# Tuning a nanobody against a NifU C-terminal domain protein

The starting design is a nanobody modelled against a mostly helical face of a NIF system FeS cluster assembly NifU C-terminal domain-containing protein. Its CDR loops and framework surround target Tyr64, while CDR1 and CDR2 gather around target Tyr14. In CDR3, Phe98 and Phe100 lie against target Met61, and Arg101 and Glu105 form salt bridges with target Asp22 and Arg60, respectively.

Target: MEDLESKVVEAIKYVRPSLQNDGGDIEFVKLEGYKVYVRLQGACAGCMMAEMTLKNGVERMLKYNVDDKLEVVDLTLEER

Starting nanobody: QVQLQESGGGLVQPGGSLRLSCAASGSTSSIDAMGWYRQAPGKQRELVAAILENGLPNYADSVKGRFTISRDNAKNTVYLQMNSLKPEDTAVYYCTAFTFRTAVEYWGQGTQVTVSS

Predicted starting complex, target first:
């Protein structure tokens, strides 16, 4: 579990600068099982399709680079 | 767009080694990860190895300790060093590249690796 979390955190660190350059960000919140809880903000606030595309891209990146069972839960989208 | 060109496949005896290369061209500045999938006849494609732009690697359990992925960012090229090859490694190996912001995956045409006596 901690090896998995460490890899997830490292991959999230990779993503952050790219998002910050565009005015967005990503924050790792927690890992519960294979669910990665984040707060994800794209550059276009209120653009639901762009936010969903970014969430899906981060999820696919985690599956590709860390573990195929991982799923992303974007707490920003759920609190809307 | 991104184009991927694989090289280095071939026929090798069990226990032998091969090194695969994959060069990316086109809009390569957007690529976040590169890697390799393989597909044996009658089986589904499976991830073999991937490496993030920052050097973070990921390996399938079946190849850990035998295969090493690396990349040369200046050449936009990924390498797969395959040691201690087994007949079970026989497959078409596809180079892949991934962009997280658009969730776009790119695939090469594939290169055959055959491990046989």
């Amino acid at each position: 579990m901690e090896d998995l979390e460490s890899k997830v955190v490292e991959a999230i660190k990779y993503v952050r600068p790219s998002l910050q350059n565009d005015g967005g960000d990503i924050e790792f919140v927690k890992l519960e099982g294979y669910k990665v809880y984040v707060r994800l903000q794209g550059a276009c606030a209120g653009c639901m399709m762009a936010e969903m595309t970014l969430k899906n891209g981060v999820e696919r990146m985690l599956k590709y680079n860390v573990d195929d069972k991982l799923e992303v839960v974007d707490l920003t989208l759920e609190e809307r | 767009q991104v184009q991927l060109q694989e090289s280095g496949g071939g026929l090798v005896q069990p226990g032998g080694s091969l090194r695969l290369s994959c060069a990316a061209s086109g809009s390569t500045s957007s690529i976040d990860a590169m890697g390799w999938y393989r597909q044996a006849p009658g089986k589904q494609r499976e991830l073999v190895a991937a490496i993030l732009e920052n050097g973070l690697p990921n390996y399938a359990d079946s190849v850990k300790g035998r295969f090493t992925i690396s990349r040369d960012n200046a050449k936009n090229t990924v390498y797969l060093q395959m040691n201690s090859l087994k007949p079970e490694d026989t497959a078409v190996y596809y180079c892949t590249a991934f962009t997280f912001r658009t969730a776009v995956e790119y695939w090469g045409q594939g290169t055959q690796v055959t491990v046989s006596s």

All structures and binding effects here come from computational prediction, not from experiments. Numbering runs sequentially along each chain rather than following an antibody scheme. Every mutation is in the nanobody, and each round builds on, and is compared with, the best design so far.

## Round 1: What does E53R do in CDR2?

Prediction: Binding is improved, and E53R is carried forward.

Glu53 packs against target Tyr14 and hydrogen-bonds to it; arginine keeps only the packing. A positive charge may suit the neighbourhood of target Glu10, but no new contact explains the gain.

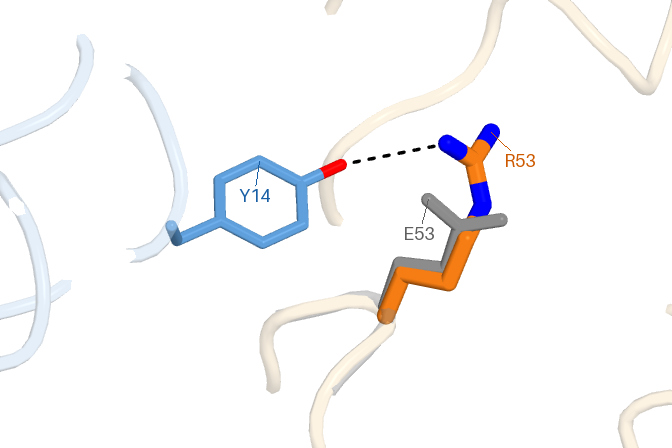
E53R beside target Tyr14, with the old side chain gray, the new one orange and target residues blue. Throughout, dashed lines are the polar contacts of just the one model drawn; some don't hold up in repeat predictions, and the text doesn't count them.

## Round 2: How does A103L fare in CDR3?

Prediction: The modelled interface deteriorates, so Ala103 stays.

Alanine only grazes target Gly57, whereas leucine rests against it. However, the nanobody's Phe100 loses contact with target Tyr14, suggesting that the extra bulk nudges the loop.

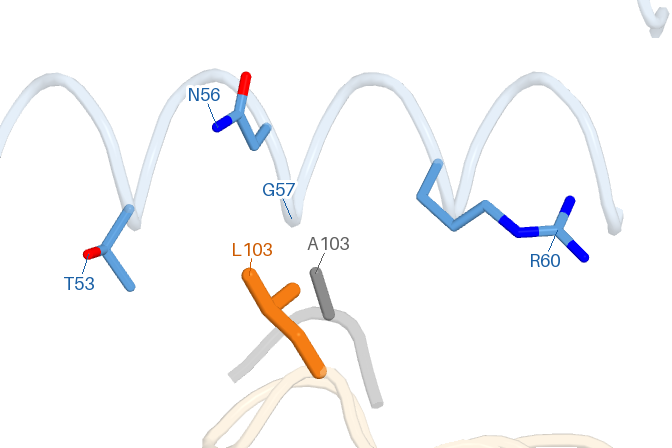
A103L with target Thr53, Asn56, Gly57 and Arg60.

## Round 3: What follows from T96Y/E105D in CDR3?

Prediction: The pair is deleterious and is dropped.

Thr96 hydrogen-bonds to target Tyr64 through both backbone and side chain. Tyr96 instead bonds to that residue's backbone and to target Asn65, while Asp105 keeps the bridge to target Arg60 and also bonds to Tyr64. Yet the nanobody's Ala33, Gly35 and Ala50 all lose their hold on Tyr64, perhaps because a second ring crowds its pocket.

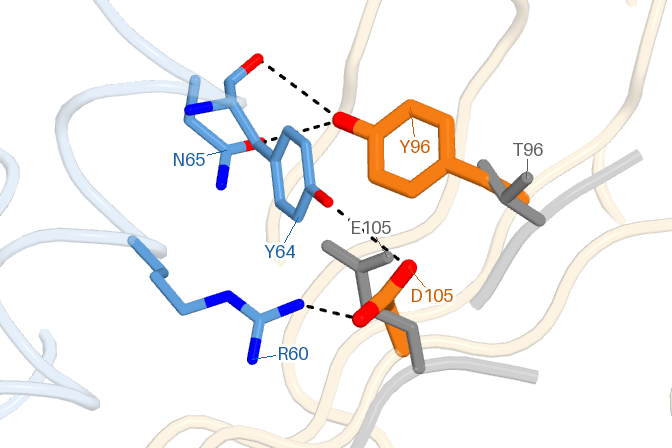
T96Y/E105D with target Arg60, Tyr64 and Asn65.

## Round 4: What happens with A33S/P57L in CDR1 and CDR2?

Prediction: This is a better predicted binder, and both mutations are kept.

Ser33 preserves alanine's packing on target Tyr64 and adds a hydrogen bond to target Asn65. Replacing proline frees the backbone at 57, which now bonds to target Lys7, and neighbouring Leu56 packs on that lysine too. The nanobody's Phe100 trades target Tyr14 for Val58. Either mutation could be responsible for the gain.

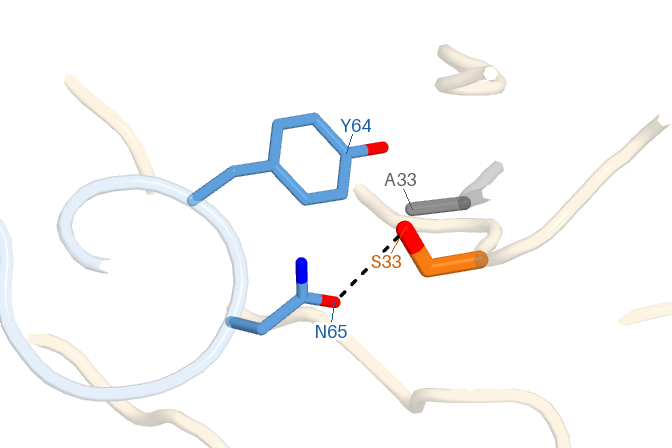
A33S with target Tyr64 and Asn65.

## Round 5: Does R101K matter in CDR3?

Prediction: Binding is essentially unchanged, and Arg101 remains.

Lysine makes the same salt bridge with target Asp22, so the positive charge probably matters more than the group carrying it.

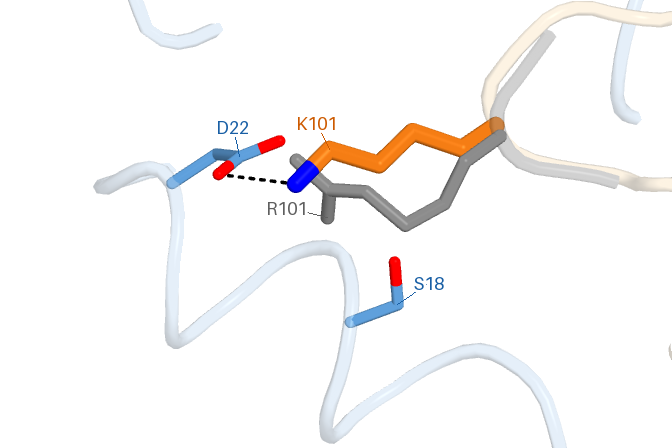
R101K with target Ser18 and Asp22.

## Round 6: How does S33M/L56V play out in CDR1 and CDR2?

Prediction: Binding is sharply reduced, and neither mutation is kept.

Met33 still touches target Tyr64 but loses serine's bond to target Asn65, and the nanobody's Gly35 and Ala50 lose Tyr64. Leu56 lies across target Lys7, Glu10 and Ala11, whereas the shorter valine merely brushes Asn65. One side chain may be too large and the other too small.

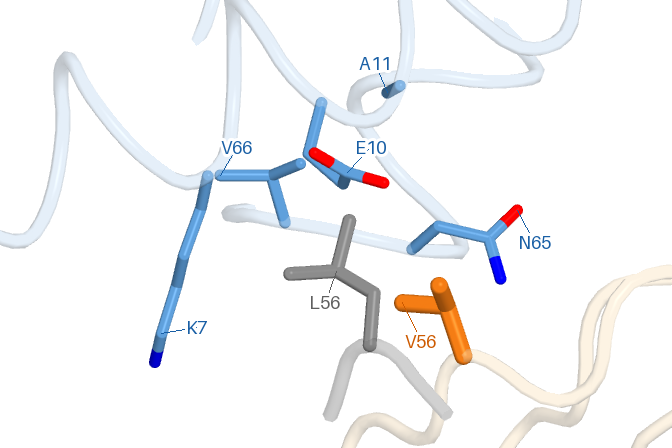
L56V with target Lys7, Glu10, Ala11, Asn65 and Val66.

## Round 7: What is the effect of V104T in CDR3?

Prediction: The mutation is neutral, so Val104 stays.

Neither valine nor the similarly shaped, more polar threonine makes lasting contact with the target.

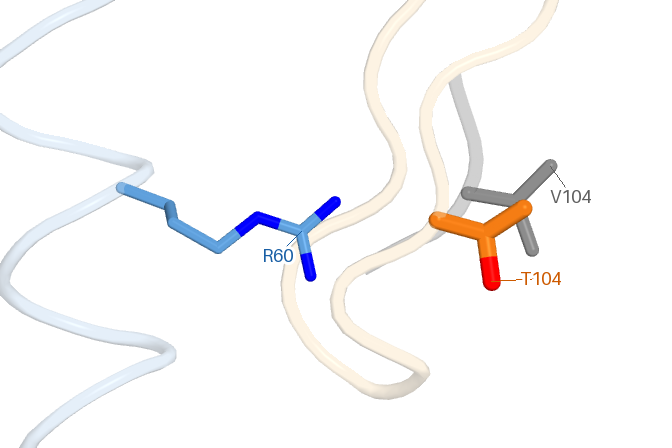
V104T with target Arg60.

## Round 8: Where does N54A/L57R take CDR2?

Prediction: The variant is a poorer predicted binder and is set aside.

Ala54 still packs on target Tyr14 but lacks asparagine's hydrogen bond to target Glu10. Arg57 loses the backbone bond to target Lys7, possibly through repulsion between like charges, and the nanobody's Leu56 slips off target Ala11.

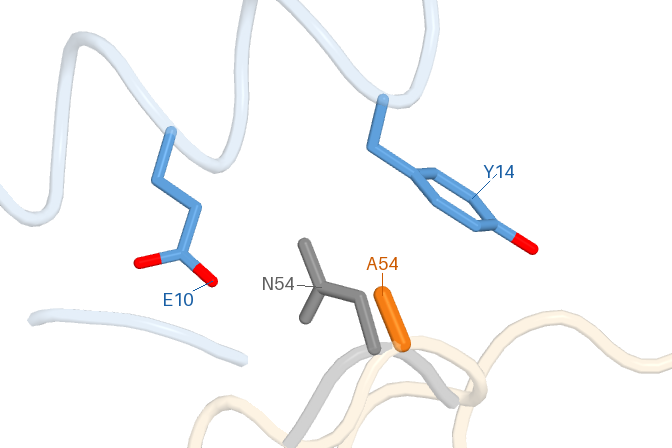
N54A with target Glu10 and Tyr14.

## Round 9: What comes of A50L/L56N in CDR2?

Prediction: The modelled interface deteriorates markedly, and the pair is discarded.

Leu50 extends alanine's contact from target Tyr64 to Asn65. Asn56 exchanges leucine's broad packing for a hydrogen bond to target Glu10. The pose shifts, and the nanobody's Ser33 and Gly35 lose Tyr64. New hydrogen bonds apparently do not make up for the disturbed fit.

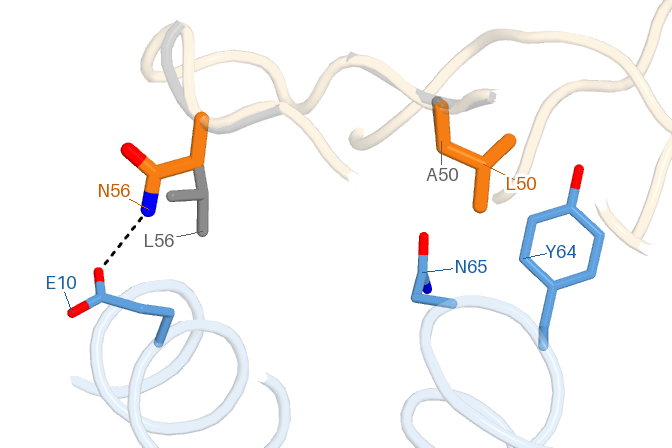
A50L/L56N with target Glu10, Tyr64 and Asn65, the old binder laid onto the new pose.

## Round 10: What does L52M/A97Y change in CDR2 and CDR3?

Prediction: Binding stays about the same, and the pair is not adopted.

Methionine, another flexible hydrophobic residue, takes over leucine's packing on target Tyr14 and Asn65. Tyr97, like alanine, scarcely meets target Tyr64. The salt bridges to target Asp22 and Arg60 both disappear, hinting that they are not essential.

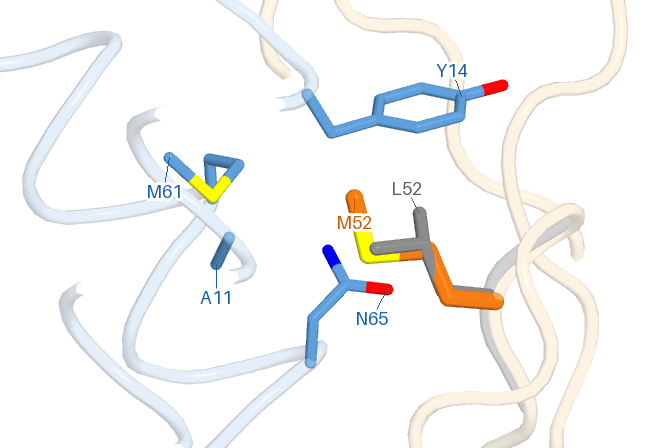
L52M with target Ala11, Tyr14, Met61 and Asn65.

## Round 11: How does L56V/E105R perform across CDR2 and CDR3?

Prediction: The combination is strongly deleterious and is rejected.

No reliable binding arrangement emerges, so any explanation is tentative. Valine shortens the side chain covering target Lys7, Glu10 and Ala11, while Arg105 would put a positive charge where glutamate pairs with target Arg60.

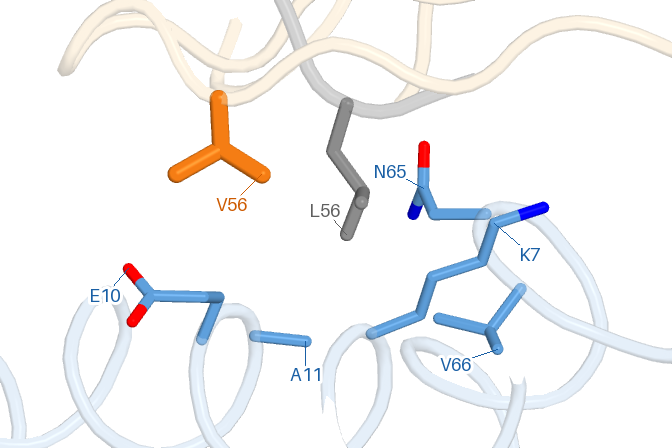
L56V with target Lys7, Glu10, Ala11, Asn65 and Val66.

## Round 12: What about L52F/L57T in CDR2?

Prediction: Binding is greatly reduced, so both leucines stay.

Phe52 adds target Ala11 to leucine's contacts, but Thr57 loses the backbone bond to target Lys7. The nanobody's Ser33, Gly35 and Ala50 all release target Tyr64. The rigid ring may wedge the surfaces out of register, although it is not tested alone.

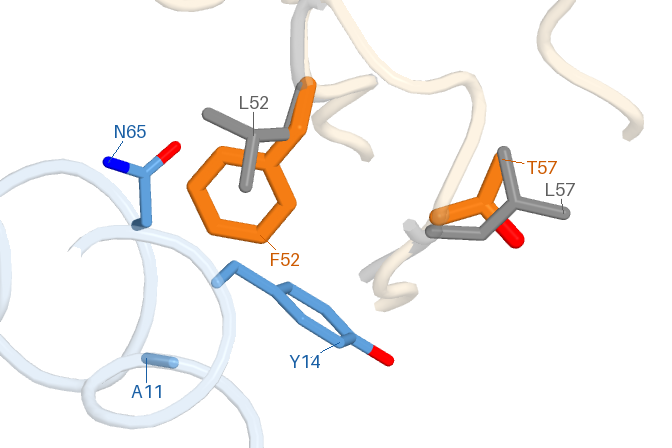
L52F/L57T with target Ala11, Tyr14 and Asn65, the old binder laid onto the new pose.

## Round 13: How does S33G/A97I affect the design in CDR1 and CDR3?

Prediction: The modelled interface deteriorates, and neither mutation is retained.

Glycine gives up serine's packing on target Tyr64 and its bond to target Asn65. Ile97 stays as peripheral as alanine, and the nanobody's Leu57 loses its bond to target Lys7. The missing serine side chain is a plausible cause, though not an isolated one.

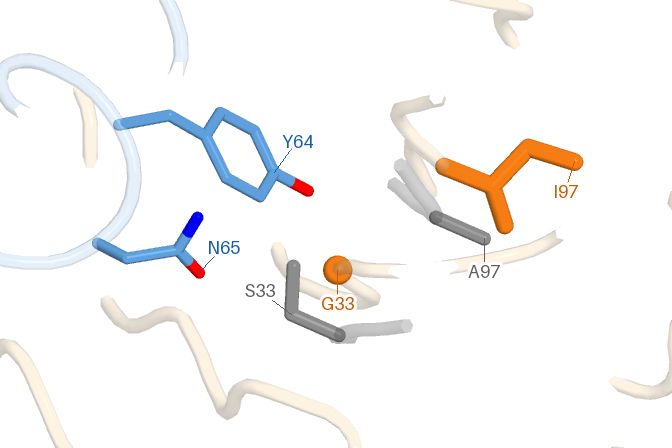
S33G/A97I with target Tyr64 and Asn65.

## Round 14: What results from L56Y/R101W in CDR2 and CDR3?

Prediction: This is a much poorer predicted binder and is not pursued.

Of leucine's target partners, Tyr56 keeps only Glu10. Trp101 replaces the salt bridge with packing on target Leu19, Asp22 and Leu54. The nanobody's Ser33 and Ala50 lose target Tyr64, and its Lys64 comes close to the like-charged target Lys7. The larger rings seem to unsettle the wider interface.

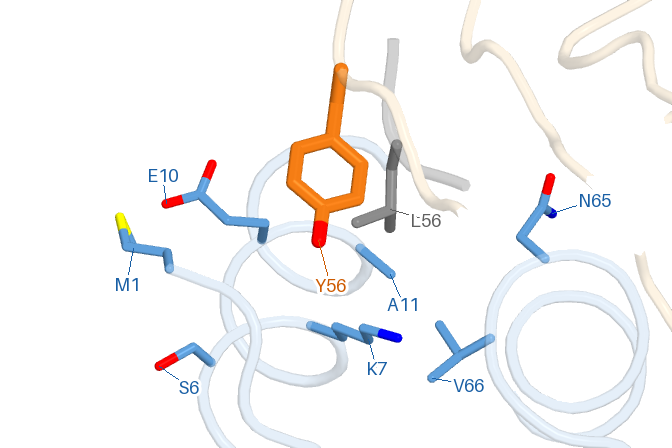
L56Y with target Lys7, Glu10, Ala11 and surrounding residues.

## Round 15: What does N58M/R101H bring to CDR2 and CDR3?

Prediction: Binding falls steeply, so Asn58 and Arg101 remain.

The model cannot place this variant with confidence. Asn58 hydrogen-bonds to the backbone of target Tyr64, which methionine is poorly equipped to do, and the mostly uncharged histidine is probably a weaker partner for target Asp22.

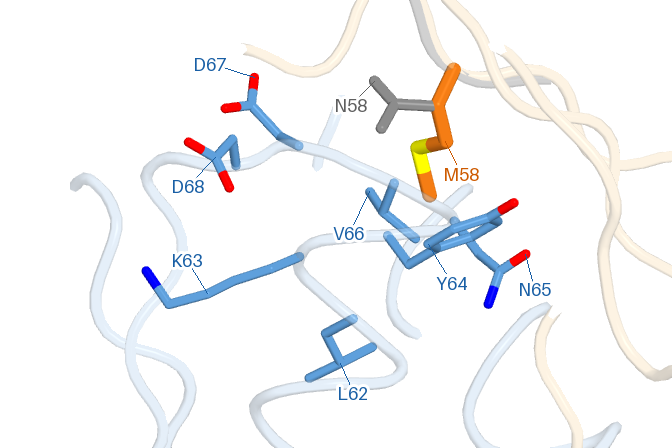
N58M with target residues Leu62 to Asp68, the variant laid onto the earlier design's pose.

## Round 16: How does F98L/V104T turn out in CDR3?

Prediction: The pair is beneficial, and both mutations are kept.

Leu98 packs on target Arg60, Met61 and Tyr64, just as phenylalanine does, and Thr104 stays clear of the target. Because V104T alone is neutral in round 7, F98L is the likely source of the gain. Leucine may fit more comfortably, but the unchanged contacts do not show why.

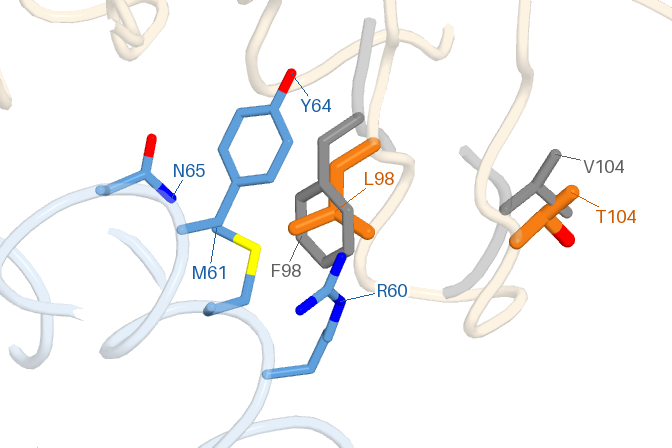
F98L/V104T with target Arg60, Met61, Tyr64 and Asn65.

## The best design overall

The round 16 design, A33S/E53R/P57L/F98L/V104T, is a far better predicted binder than the starting nanobody, with a moderately confident modelled interface.

Final nanobody: QVQLQESGGGLVQPGGSLRLSCAASGSTSSIDSMGWYRQAPGKQRELVAAILRNGLLNYADSVKGRFTISRDNAKNTVYLQMNSLKPEDTAVYYCTALTFRTATEYWGQGTQVTVSS

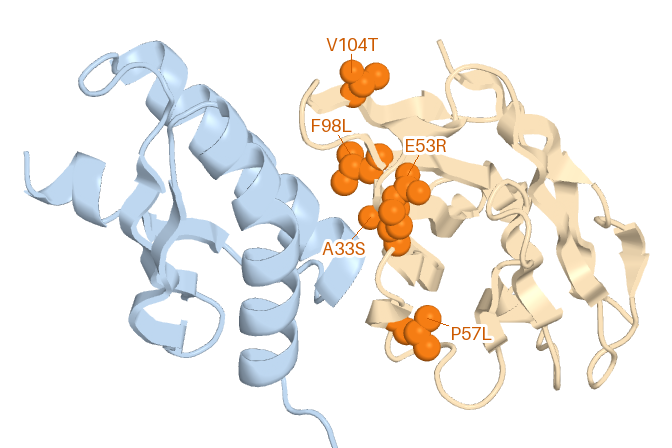
The final complex, with the target pale blue, the binder pale orange and side chains that differ from the start as orange spheres.

## What this target wants from a binder

The predictions favor a snug pocket for target Tyr64: small residues at nanobody positions 33, 35, 50 and 96, bordered by Tyr37, Leu47 and Leu98. Ser33 adds a hydrogen bond to target Asn65, and Asn58 bonds to the Tyr64 backbone.

Around target Tyr14, they favor arginine over glutamate at 53, a flexible hydrophobic residue at 52, and Asn54 reaching to target Glu10. Leu56 covers target Lys7, Glu10 and Ala11, while Phe100 occupies the hydrophobic patch around target Val15, Leu19, Val58 and Met61. A positive residue at 101 and a negative one at 105 complement target Asp22 and Arg60, although those bridges appear dispensable in one variant.

The predictions argue against bulk at 103 or around target Tyr64, and against replacing Leu56. Most of that evidence comes from paired mutations, so individual blame is uncertain, but new contacts repeatedly fail to compensate when the Tyr64 pocket is disturbed.